The target is a STAS domain-containing protein from an Acidobacteriota bacterium: MSRQDKERKLRLSLETRVTEDVTVICCKGRIAYGAEAAALSGEFAELAPQIRRVVIDLTGVELIDAAGLGALISVALTAQASQCSVTLAAPGGLIRQLLELTRLTSVFELYPTLDAATVASRGQAA
The starting design is an antibody Fv, numbered sequentially along each chain: VH: QVQLVQSGGGLVQPGGSLRVSCAASGFIFNFNVLDWVRQAPGKGFEWVGRSRSQSKGFTTEYAASVRGRFTISRHTSEDLLYLELNTVKTEDTAVYFCARNIITYDVDGNPYFTPAIWGQGTMVTVSS VL: DIQMTQSPSSVSASVGDRVIITCRASQGIDSDLAWYQQKPGRAPRLLIYDAFTLDSGVPSRFSGRGSGTEFTLTINSLQPEDFATYYCQQVYELPLTFGGGTKVEIK

Predicted structure:
Amino acid sequence: MSRQDKERKLRLSLETRVTEDVTVICCKGRIAYGAEAAALSGEFAELAPQIRRVVIDLTGVELIDAAGLGALISVALTAQASQCSVTLAAPGGLIRQLLELTRLTSVFELYPTLDAATVASRGQAA
Amino acid sequence: QVQLVQSGGGLVQPGGSLRVSCAASGFIFNFNVLDWVRQAPGKGFEWVGRSRSQSKGFTTEYAASVRGRFTISRHTSEDLLYLELNTVKTEDTAVYFCARNIITYDVDGNPYFTPAIWGQGTMVTVSS
Amino acid sequence: DIQMTQSPSSVSASVGDRVIITCRASQGIDSDLAWYQQKPGRAPRLLIYDAFTLDSGVPSRFSGRGSGTEFTLTINSLQPEDFATYYCQQVYELPLTFGGGTKVEIK
């Protein structure tokens, strides 16, 4: 399967759940290109006024491009405006390197596991 | 954890009415698209209808077989999804499931919804 | 409406066997197809969505292939808990429609 074929089949899937006042947005596939990246930031913008603590679970995320990074920055700005905490969880090695190189680690707290991010999110009530 | 717990159902005469309910927990109810799907005894599945999310005004869609007879609604402050079965027929005898969807986006940003977490099912029997 | 045709209707198999189930759509549905497992008296369990993507917690012995009109579910090395009925479903357009099911039985 060519690189183009693989990228065209890789889609963004989203699922949310709530546990103990932490909302987890589970992402799979890619956070990329304008429309898919906008879907993530748009979904967050609708959620943010109604929630206080969010973890974005990156376990299943294989690709983030420049538009995806822009969407994450938009999430951070919306979270700040809504007084909602957002942490990132469980990026793969390549995604983690990308977040570090682009300095999104100065914008988001990043945790190696979903459990660690969830615990940290609950502790950020003050 | 995400759960859908169903209640209601039972025996009803043809032409009658009843309501089945689906109580949601573990996700943000108003932001999720929810479906009703039924399975007649010993048979496969038939999609019954859909309640869209708050961003789409909780609008509904129905299968042709039930349109005009069934109504899907929500009690949004209690996280309850309802299916009201009116003017029921013997063909409506089935186990009724509610389901919450996973969203997948295509490259153009169009959402596609796949029933992922299902309630335990509620039996509705229509007999004369 | 999109008709979904499943084959075979039943399979007799032993633990360790490879089982292949086929689903055909009456028109192109891209990759907008899901696979479910159902045991008697139980709600269906989502196995695969988007034709290829395993749902969380689904064992890797399950895999999906296909696009357009032809799709397969493969169970590599059947386990005792895999004896069940399997259904495909398209999510390309409303009404959502399902295949007729494939019952996997112990030989």
């Amino acid at each position: 399967m060519s690189r183009q074929d693989k990228e065209r089949k890789l889609r963004l899937s989203l699922e949310t759940r709530v546990t103990e006042d932490v909302t987890v947005i589970c992402c799979k596939g890619r956070i990329a290109y304008g429309a898919e990246a906008a879907a993530l930031s748009g979904e967050f913008a609708e959620l943010a006024p109604q929630i206080r603590r969010v973890v974005i679970d990156l376990t299943g995320v294989e690709l983030i491009d420049a538009a995806g990074l822009g969407a994450l920055i938009s999430v951070a700005l919306t979270a700040q405006a809504s007084q909602c905490s957002v942490t990132l969880a469980a990026p793969g090695g390549l995604i983690r390197q990308l977040l570090e190189l682009t300095r999104l680690t100065s914008v988001f707290e990043l945790y190696p596991t979903l459990d660690a991010a969830t615990v940290a999110s609950r502790g950020q009530a003050a | 954890q995400v759960q859908l717990v169903q209640s209601g159902g039972g025996l009803v005469q043809p032409g009658g009415s009843l309501r089945v309910s689906c109580a949601a927990s573990g996700f943000i109810f108003n932001f999720n698209v929810l479906d009703w799907v039924r399975q007649a005894p010993g048979k496969g599945f038939e999609w019954v209808g859909r309640s869209r999310s708050q961003s789409k005004g909780f609008t509904t869609e129905y299968a042709a077989s039930v349109r005009g007879r069934f109504t899907i609604s929500r009690h949004t402050s209690e996280d309850l999804l309802y299916l009201e079965l009116n003017t029921v027929k013997t063909e409506d005898t089935a186990v009724y499931f509610c389901a919450r969807n996973i969203i997948t986006y295509d490259v153009d940003g169009n959402p596609y919804f796949t029933p992922a977490i299902w309630g335990q099912g509620t039996m509705v029997t229509v007999s004369s | 409406d999109i008709q979904m045709t499943q084959s075979p209707s039943s399979v007799s198999a032993s633990v360790g066997d490879r089982v292949i189930i086929t689903c055909r759509a009456s028109q192109g549905i891209d990759s907008d197809l899901a696979w479910y497992q159902q045991k008697p008296g139980r709600a269906p369990r989502l196995l695969i969505y988007d034709a290829f993507t395993l749902d969380s917690g689904v064992p890797s012995r399950f895999s999906g292939r296909g696009s357009g009109t032809e799709f397969t579910l493969t169970i590599n090395s059947l386990q005792p808990e895999d004896f069940a009925t399997y259904y495909c479903q398209q999510v390309y357009e409303l009404p959502l429609t399902f295949g007729g099911g494939t019952k996997v039985e112990i030989k």
Every structure described here is computed, and whether a change helps or harms binding is likewise a computational prediction that no measurement has confirmed.

The first step makes two substitutions in the starting design, heavy G26Q and light D32T. Heavy G26, in CDR-H1, pairs backbone to backbone with the target's V18, while light D32, in CDR-L1, forms a salt bridge with the target's R11. Together the substitutions are predicted to diminish binding, so the starting design remains the best design so far. Heavy Q26 keeps the backbone pairing and also lies against V18. Light T32 touches the target's L10 instead of R11, and light D50 loses its own salt bridge with R11. Losing both negative partners of R11 is a likely reason, although the two substitutions cannot be separated.

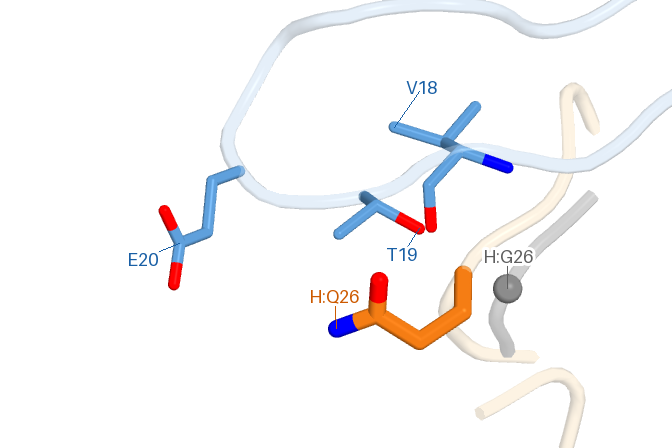
Close-up of heavy G26Q, with the old side chain in gray, the new one in orange and the target's V18, T19 and E20 in blue. Each close-up shows one of several predicted models, with close polar atoms joined by dashes; the discussion ignores those that don't recur across predictions.

The next step is a single substitution, heavy S55P. Heavy S55 sits in CDR-H2 and makes only slight contact with the target's E46. The change is predicted to be neutral, and the best design so far stays as it was. Heavy P55 rests more firmly against E46, but proline offers this acidic residue neither a charge nor a hydrogen-bonding side chain, which may be why the extra contact earns nothing.

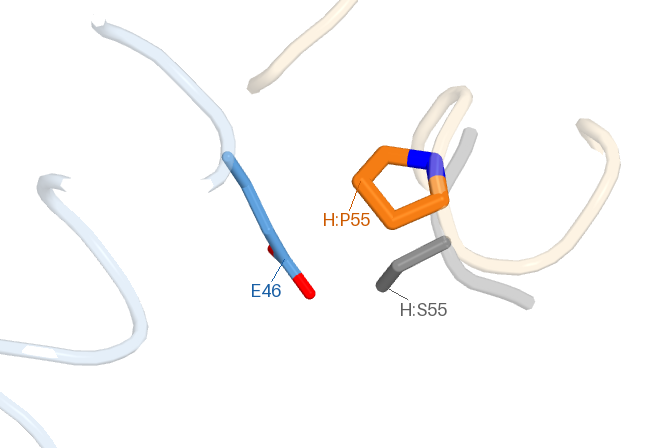
Close-up of heavy S55P beside the target's E46.

Two CDR-H3 residues change in the following step, heavy T104I/V107E. Heavy T104 lies against the target's R11 and hydrogen-bonds to S13; heavy V107 only grazes R30, A35 and E36. The modelled interface neither improves nor deteriorates appreciably, and the pair is not kept. Heavy E107 forms a salt bridge with R30, and light Y49 gains a hydrogen bond to S13. Heavy I104 still covers R11 and S13, but its side chain cannot hydrogen-bond. A gain at one position may therefore be offsetting a loss at the other.

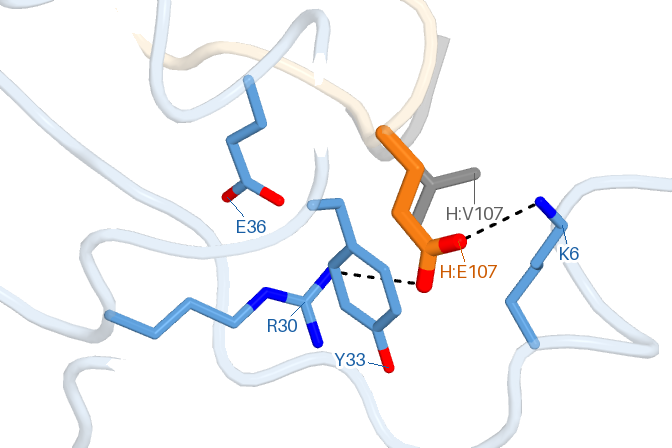
Close-up of heavy V107E with the target's K6, R30, Y33 and E36.

Heavy G26E/Y105F comes next. Heavy G26 again contributes its backbone pairing with V18. Heavy Y105, in CDR-H3, pairs through its backbone with the target's L12, rests against L12, L14 and A39, and hydrogen-bonds to E43. The double substitution is predicted to be strongly deleterious, and the best design so far is unchanged. The model gives no reliable placement for the new residues, so there are no contacts to interpret. Glutamate puts bulk and negative charge where glycine had no side chain, which could be the cause, but this step alone cannot clear phenylalanine.

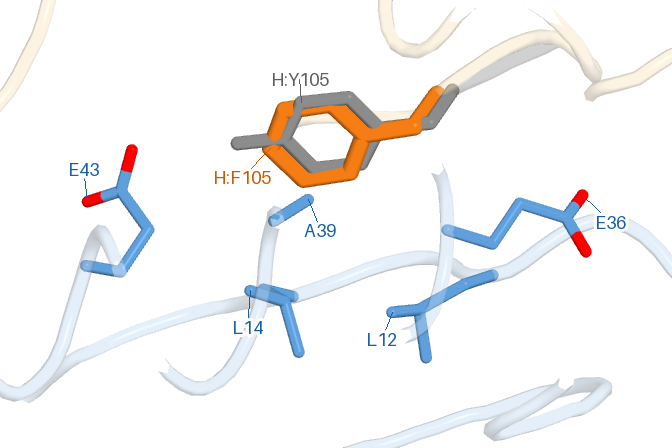
Close-up of heavy Y105F with the target's L12, L14, E36, A39 and E43.

Another pair follows, heavy G26S/I102L. Heavy G26 has the role already described, and heavy I102, in CDR-H3, lies against the target's E15. The result is a much poorer predicted binder than the best design so far, which is retained. Heavy S26 preserves the backbone pairing with V18. Heavy L102, however, leaves E15 and only brushes S13, while heavy R100 no longer lies along E15 and heavy Y105 loses its packing against L12. Leucine is as nonpolar as isoleucine but differently shaped, so fit at position 102 may matter; serine at 26 could also contribute.

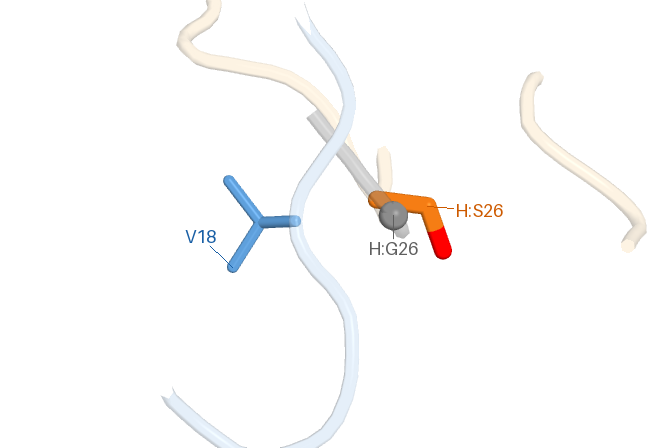
Close-up of heavy G26S beside the target's V18.

The next step joins heavy I102T to light Y49H. Heavy I102 covers E15, and light Y49, a framework residue, rests against the target's S13. This combination is predicted to destabilize the complex, so neither substitution is carried forward. Both new residues make only faint contact, heavy T102 with L14 and E15 and light H49 with S13. Light D55 gains a salt bridge with the target's K28, but light L54 loses the hydrogen bond its backbone made to that lysine. The smaller nonpolar surface of threonine and the weaker cover over S13 are both plausible contributors.

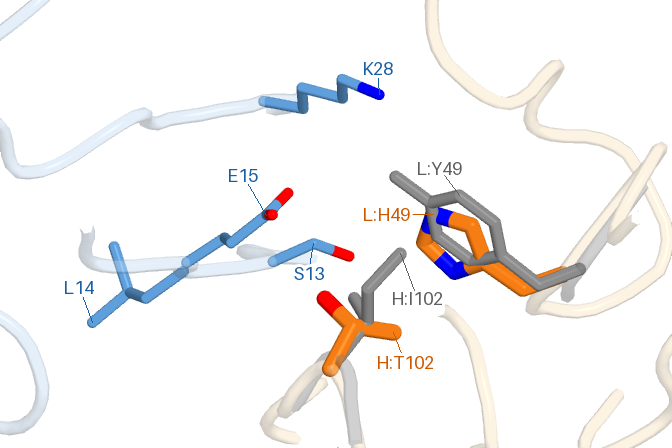
Close-up of heavy I102T and light Y49H with the target's S13, L14, E15 and K28.

Heavy D108L/Y112H alters two residues at the margin of CDR-H3. Heavy D108 barely reaches the target's A35, and heavy Y112 barely reaches R11. The pair is predicted to be neutral, leaving the best design so far in place. Heavy L108 still makes only slight contact with A35, and heavy H112 has no lasting contact at all. Since neither original side chain was doing much at the interface, replacing them probably had little to disturb.

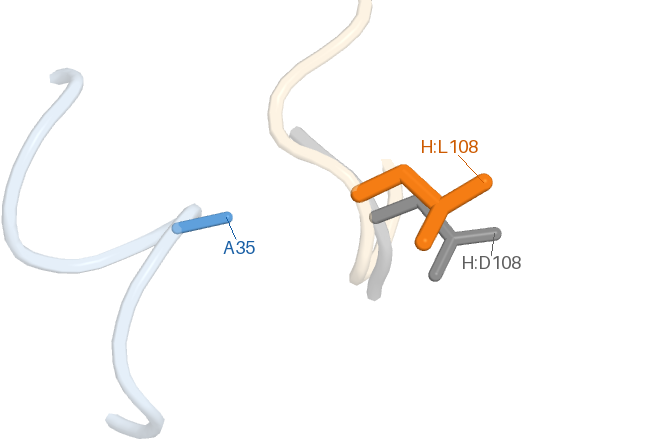
Close-up of heavy D108L beside the target's A35.

Heavy Y105F returns in the next step, now with light F52W. Heavy Y105 has the contacts given earlier, including its hydrogen bond to E43; light F52, in CDR-L2, only grazes the target's K9. Together they are predicted to boost binding, and both are carried forward in a new best design so far. Heavy F105 keeps the backbone pairing with L12 and lies against L12, L14, A39 and E43, while light W52 covers R8. The larger aromatic surface of tryptophan may help. Phenylalanine at 105 is evidently tolerable here, which shifts suspicion for the earlier failure towards heavy E26, unless light W52 is compensating.

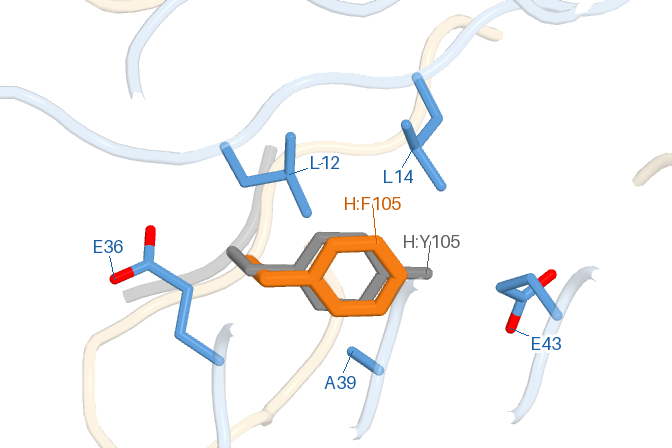
Close-up of heavy Y105F with the target's L12, L14, E36, A39 and E43.

A single substitution follows, heavy I103W. Heavy I103, in CDR-H3, pairs backbone to backbone with the target's L14. The change is predicted to diminish binding severely, and the best design so far stands. The model cannot place heavy W103 dependably, so its contacts say nothing useful. Tryptophan is much larger than isoleucine, and its bulk may be hard to fit beside a strand held by backbone pairing.

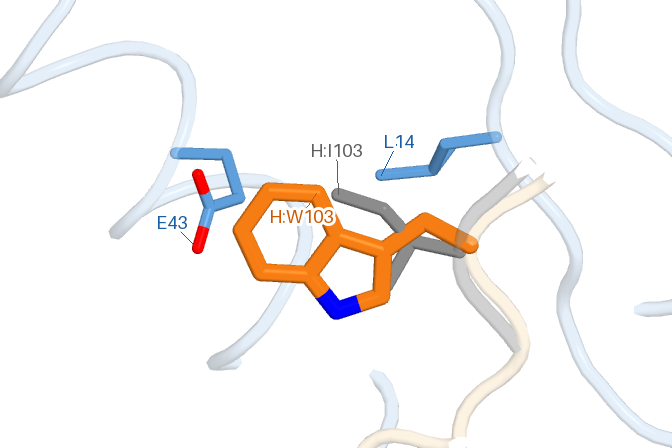
Close-up of heavy I103W with the target's L14 and E43.

Heavy I102N/light T53V is tried next. Heavy I102 lies against E15, and light T53, in CDR-L2, hydrogen-bonds to the target's R8. The modelled interface deteriorates sharply, and both substitutions are dropped. Heavy N102 barely meets E15, and light V53 has left R8 for a glancing contact with K28. Heavy F105 also loses L12, and light S56 loses its hydrogen bond to K28. Valine has no side-chain group to hydrogen-bond with R8, and asparagine is more polar than isoleucine; either could account for part of the loss.

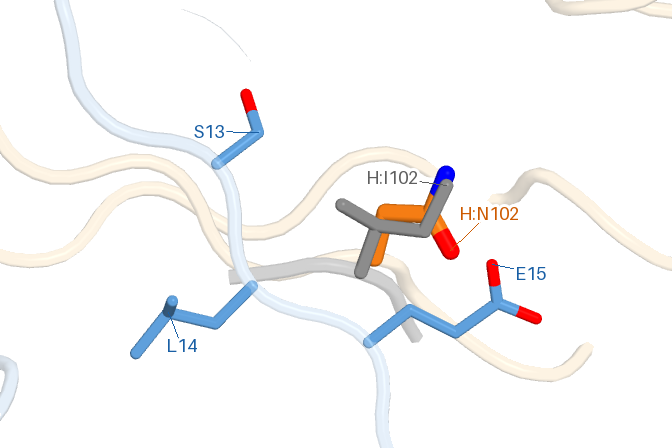
Close-up of heavy I102N with the target's S13, L14 and E15.

The next step brings back heavy V107E, this time with heavy A116Q. Heavy V107 only grazes R30, A35 and E36, and heavy A116, also in CDR-H3, has no settled contact with the target. This is a better predicted binder, and both substitutions enter the best design so far. Heavy E107 forms a salt bridge with R30, heavy Q116 hydrogen-bonds to E15, and light Y49 gains a hydrogen bond to S13. In exchange, heavy I102 gives up its packing against E15 and heavy T104 its hydrogen bond to S13. Opposite charges suit E107 and R30, but that same bridge accompanied no gain alongside heavy I104, so the credit remains shared.

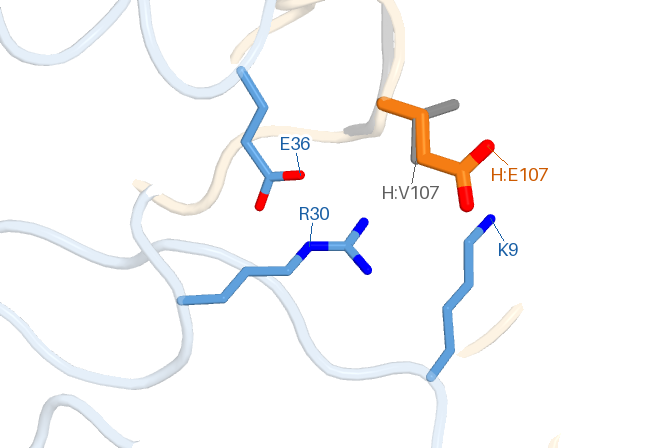
Close-up of heavy V107E with the target's K9, R30 and E36.

Light D32N tests one residue by itself. Light D32 holds the target's R11 by a salt bridge. The substitution makes the design neither a better nor a poorer predicted binder, and it is not adopted. Light N32 replaces the salt bridge with a hydrogen bond to the same arginine. A polar side chain that still engages R11 thus seems sufficient here, even without the charge.

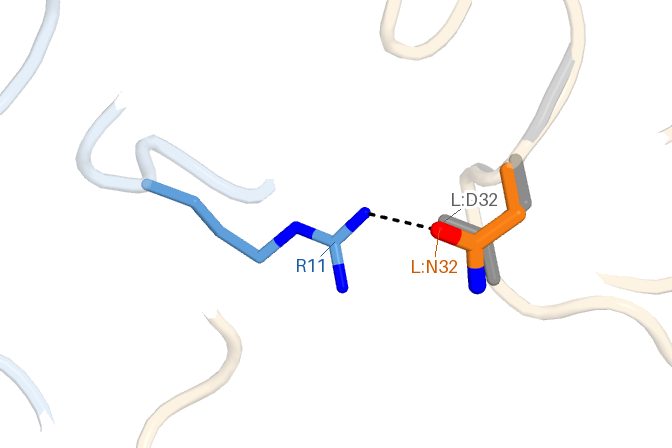
Close-up of light D32N beside the target's R11.

The next step combines heavy G109W with light D32G. Heavy G109, in CDR-H3, lightly touches A35 and E36, and light D32 bridges to R11. The pair is predicted to be highly deleterious, so the best design so far is kept. The binder is modelled in a different pose, where neither new residue holds a stable contact with the target. Tryptophan's bulk in place of glycine may be responsible, as may the loss of any side chain for R11; the shifted pose prevents a finer reading.

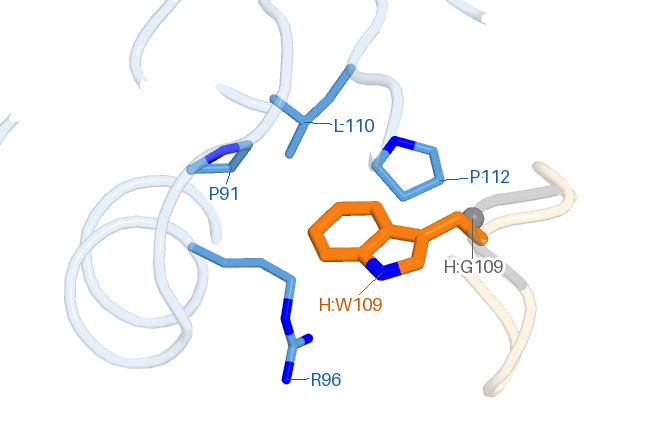
Close-up of heavy G109W, the old binder laid onto the new pose, with the target's P91, R96, L110 and P112.

Heavy F31Y changes a single residue in CDR-H1. Heavy F31 lies against the target's E46, L47 and Q50, all on one helix. The substitution is predicted to stabilize the complex, and heavy Y31 is carried into the best design so far. It keeps its packing against E46 and L47, adds E43, and hydrogen-bonds to E43. Nearby, heavy I28 now covers Q50 and I51, and heavy S55 hydrogen-bonds to E46. Tyrosine retains an aromatic ring while adding a polar group, a sensible match for a helix face that mixes acidic and nonpolar residues.

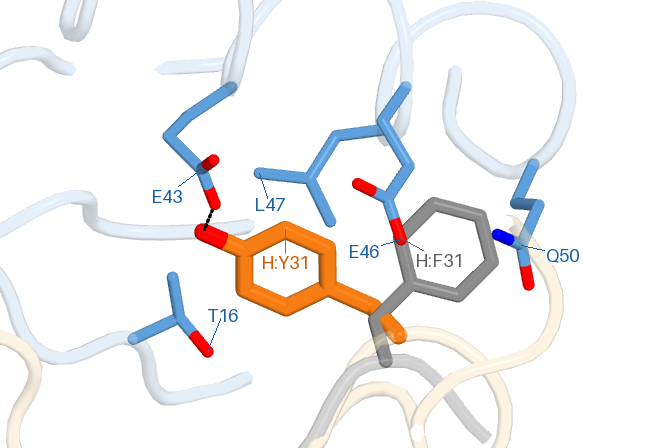
Close-up of heavy F31Y with the target's T16, E43, E46, L47 and Q50.

Heavy D106N is also made alone. Heavy D106, in CDR-H3, has only slight contact with R11 and E36. The change yields a poorer predicted binder, and aspartate stays. Heavy N106 touches the same two residues just as lightly, and heavy T104 gains packing against S13, so the contacts do not explain the decline. Losing a negative charge near R11 is one possibility.

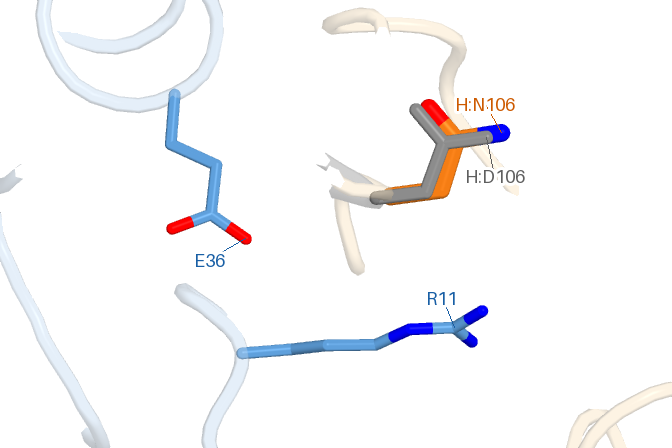
Close-up of heavy D106N with the target's R11 and E36.

The next substitution is heavy I28M, in CDR-H1. Heavy I28 nestles among the target's V18, L47, Q50 and I51. The modelled interface deteriorates, and isoleucine is retained. Heavy M28 still covers V18, L47 and I51 but not Q50. Heavy Y31 loses both its hydrogen bond and its packing with E43, and heavy S55 no longer packs against E46. Both side chains are nonpolar, so the difference probably lies in methionine's longer, more flexible shape disturbing its neighbors.

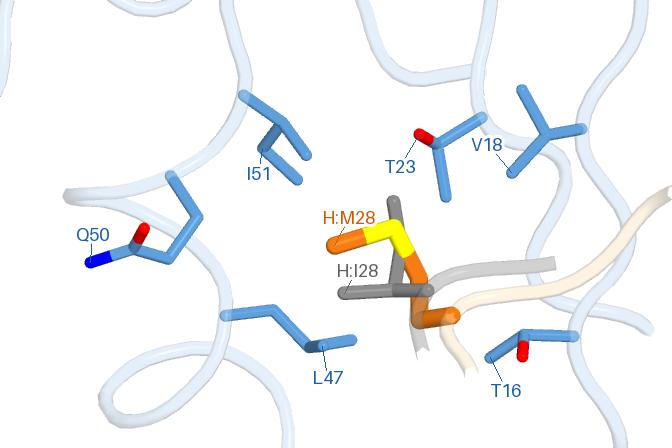
Close-up of heavy I28M with the target's T16, V18, T23, L47, Q50 and I51.

Heavy N30E/T104N pairs a CDR-H1 residue with one from CDR-H3. Heavy N30 barely touches Q50, and heavy T104 lies against R11. Together they are predicted to diminish binding, and the best design so far is left unaltered. Heavy E30 still barely touches Q50, while heavy N104 leaves R11 for slight contact with L12 and S13. Heavy E107 gains a salt bridge with R11 and light D30 one with K9, but light D50 loses its bridge to R11 and heavy I28 its packing on Q50. Weaker cover over R11 may contribute, though the new salt bridges make the balance hard to read.

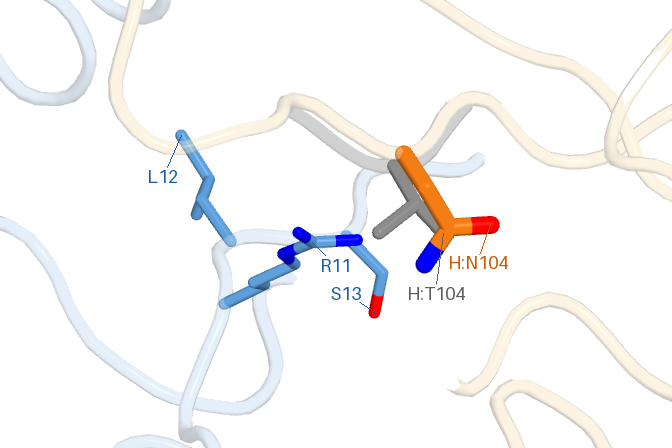
Close-up of heavy T104N with the target's R11, L12 and S13.

The overall best is therefore the design carrying heavy F31Y/Y105F/V107E/A116Q and light F52W, predicted to be a far better binder than the start: VH: QVQLVQSGGGLVQPGGSLRVSCAASGFIFNYNVLDWVRQAPGKGFEWVGRSRSQSKGFTTEYAASVRGRFTISRHTSEDLLYLELNTVKTEDTAVYFCARNIITFDEDGNPYFTPQIWGQGTMVTVSS VL: DIQMTQSPSSVSASVGDRVIITCRASQGIDSDLAWYQQKPGRAPRLLIYDAWTLDSGVPSRFSGRGSGTEFTLTINSLQPEDFATYYCQQVYELPLTFGGGTKVEIK

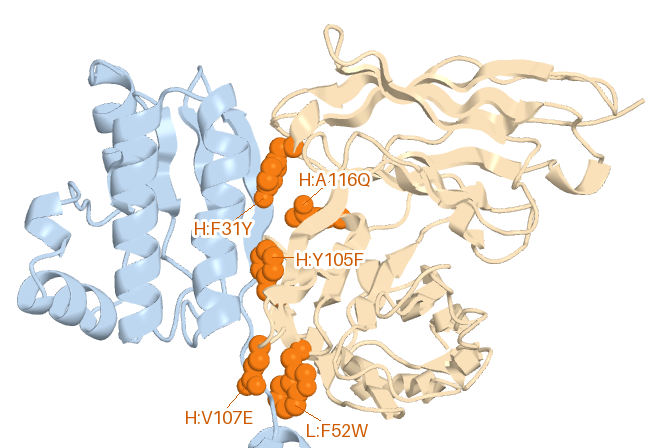
The whole final complex, with the target in pale blue, the binder in pale orange and the side chains that differ from the start as orange spheres.

What this target wants, as far as the predictions show, begins with the backbone. Heavy G26, I103 and position 105 pair with V18, L14 and L12. The predictions favor leaving G26 alone: glutamine, glutamate and serine there all sat in losing designs, though always with a second substitution. At 103 the evidence is cleaner, since tryptophan alone was strongly unfavorable. Position 105 wants a large aromatic residue over L12, L14 and A39, and phenylalanine can serve.

The helix bearing E43, E46, L47 and Q50 favors tyrosine at heavy 31 and isoleucine at heavy 28, each supported by a single substitution. Isoleucine also looks preferable at heavy 102, where leucine, threonine and asparagine all appeared in poorer designs, but never alone.

The target's basic residues call for acidic or polar partners. Light 32 can be aspartate or asparagine facing R11; losing that contact coincided with poorer predictions, always beside another change. Glutamate at heavy 107 suits R30, and glutamine at heavy 116 can reach E15, but their separate contributions are unknown. Light W52 over R8 likewise shares its credit with heavy F105. Heavy D106 is best kept, for reasons the contacts leave open. Heavy R100, which bridges to E15, and light D50, which bridges to R11, were never varied, so their importance is only inferred.

The main things to avoid are bulk beside the paired strand, shape changes in the isoleucine contacts, and loss of the polar groups facing R11. Heavy 55, 108 and 112 tolerated the changes tried in the starting design, so they offer freedom more than leverage.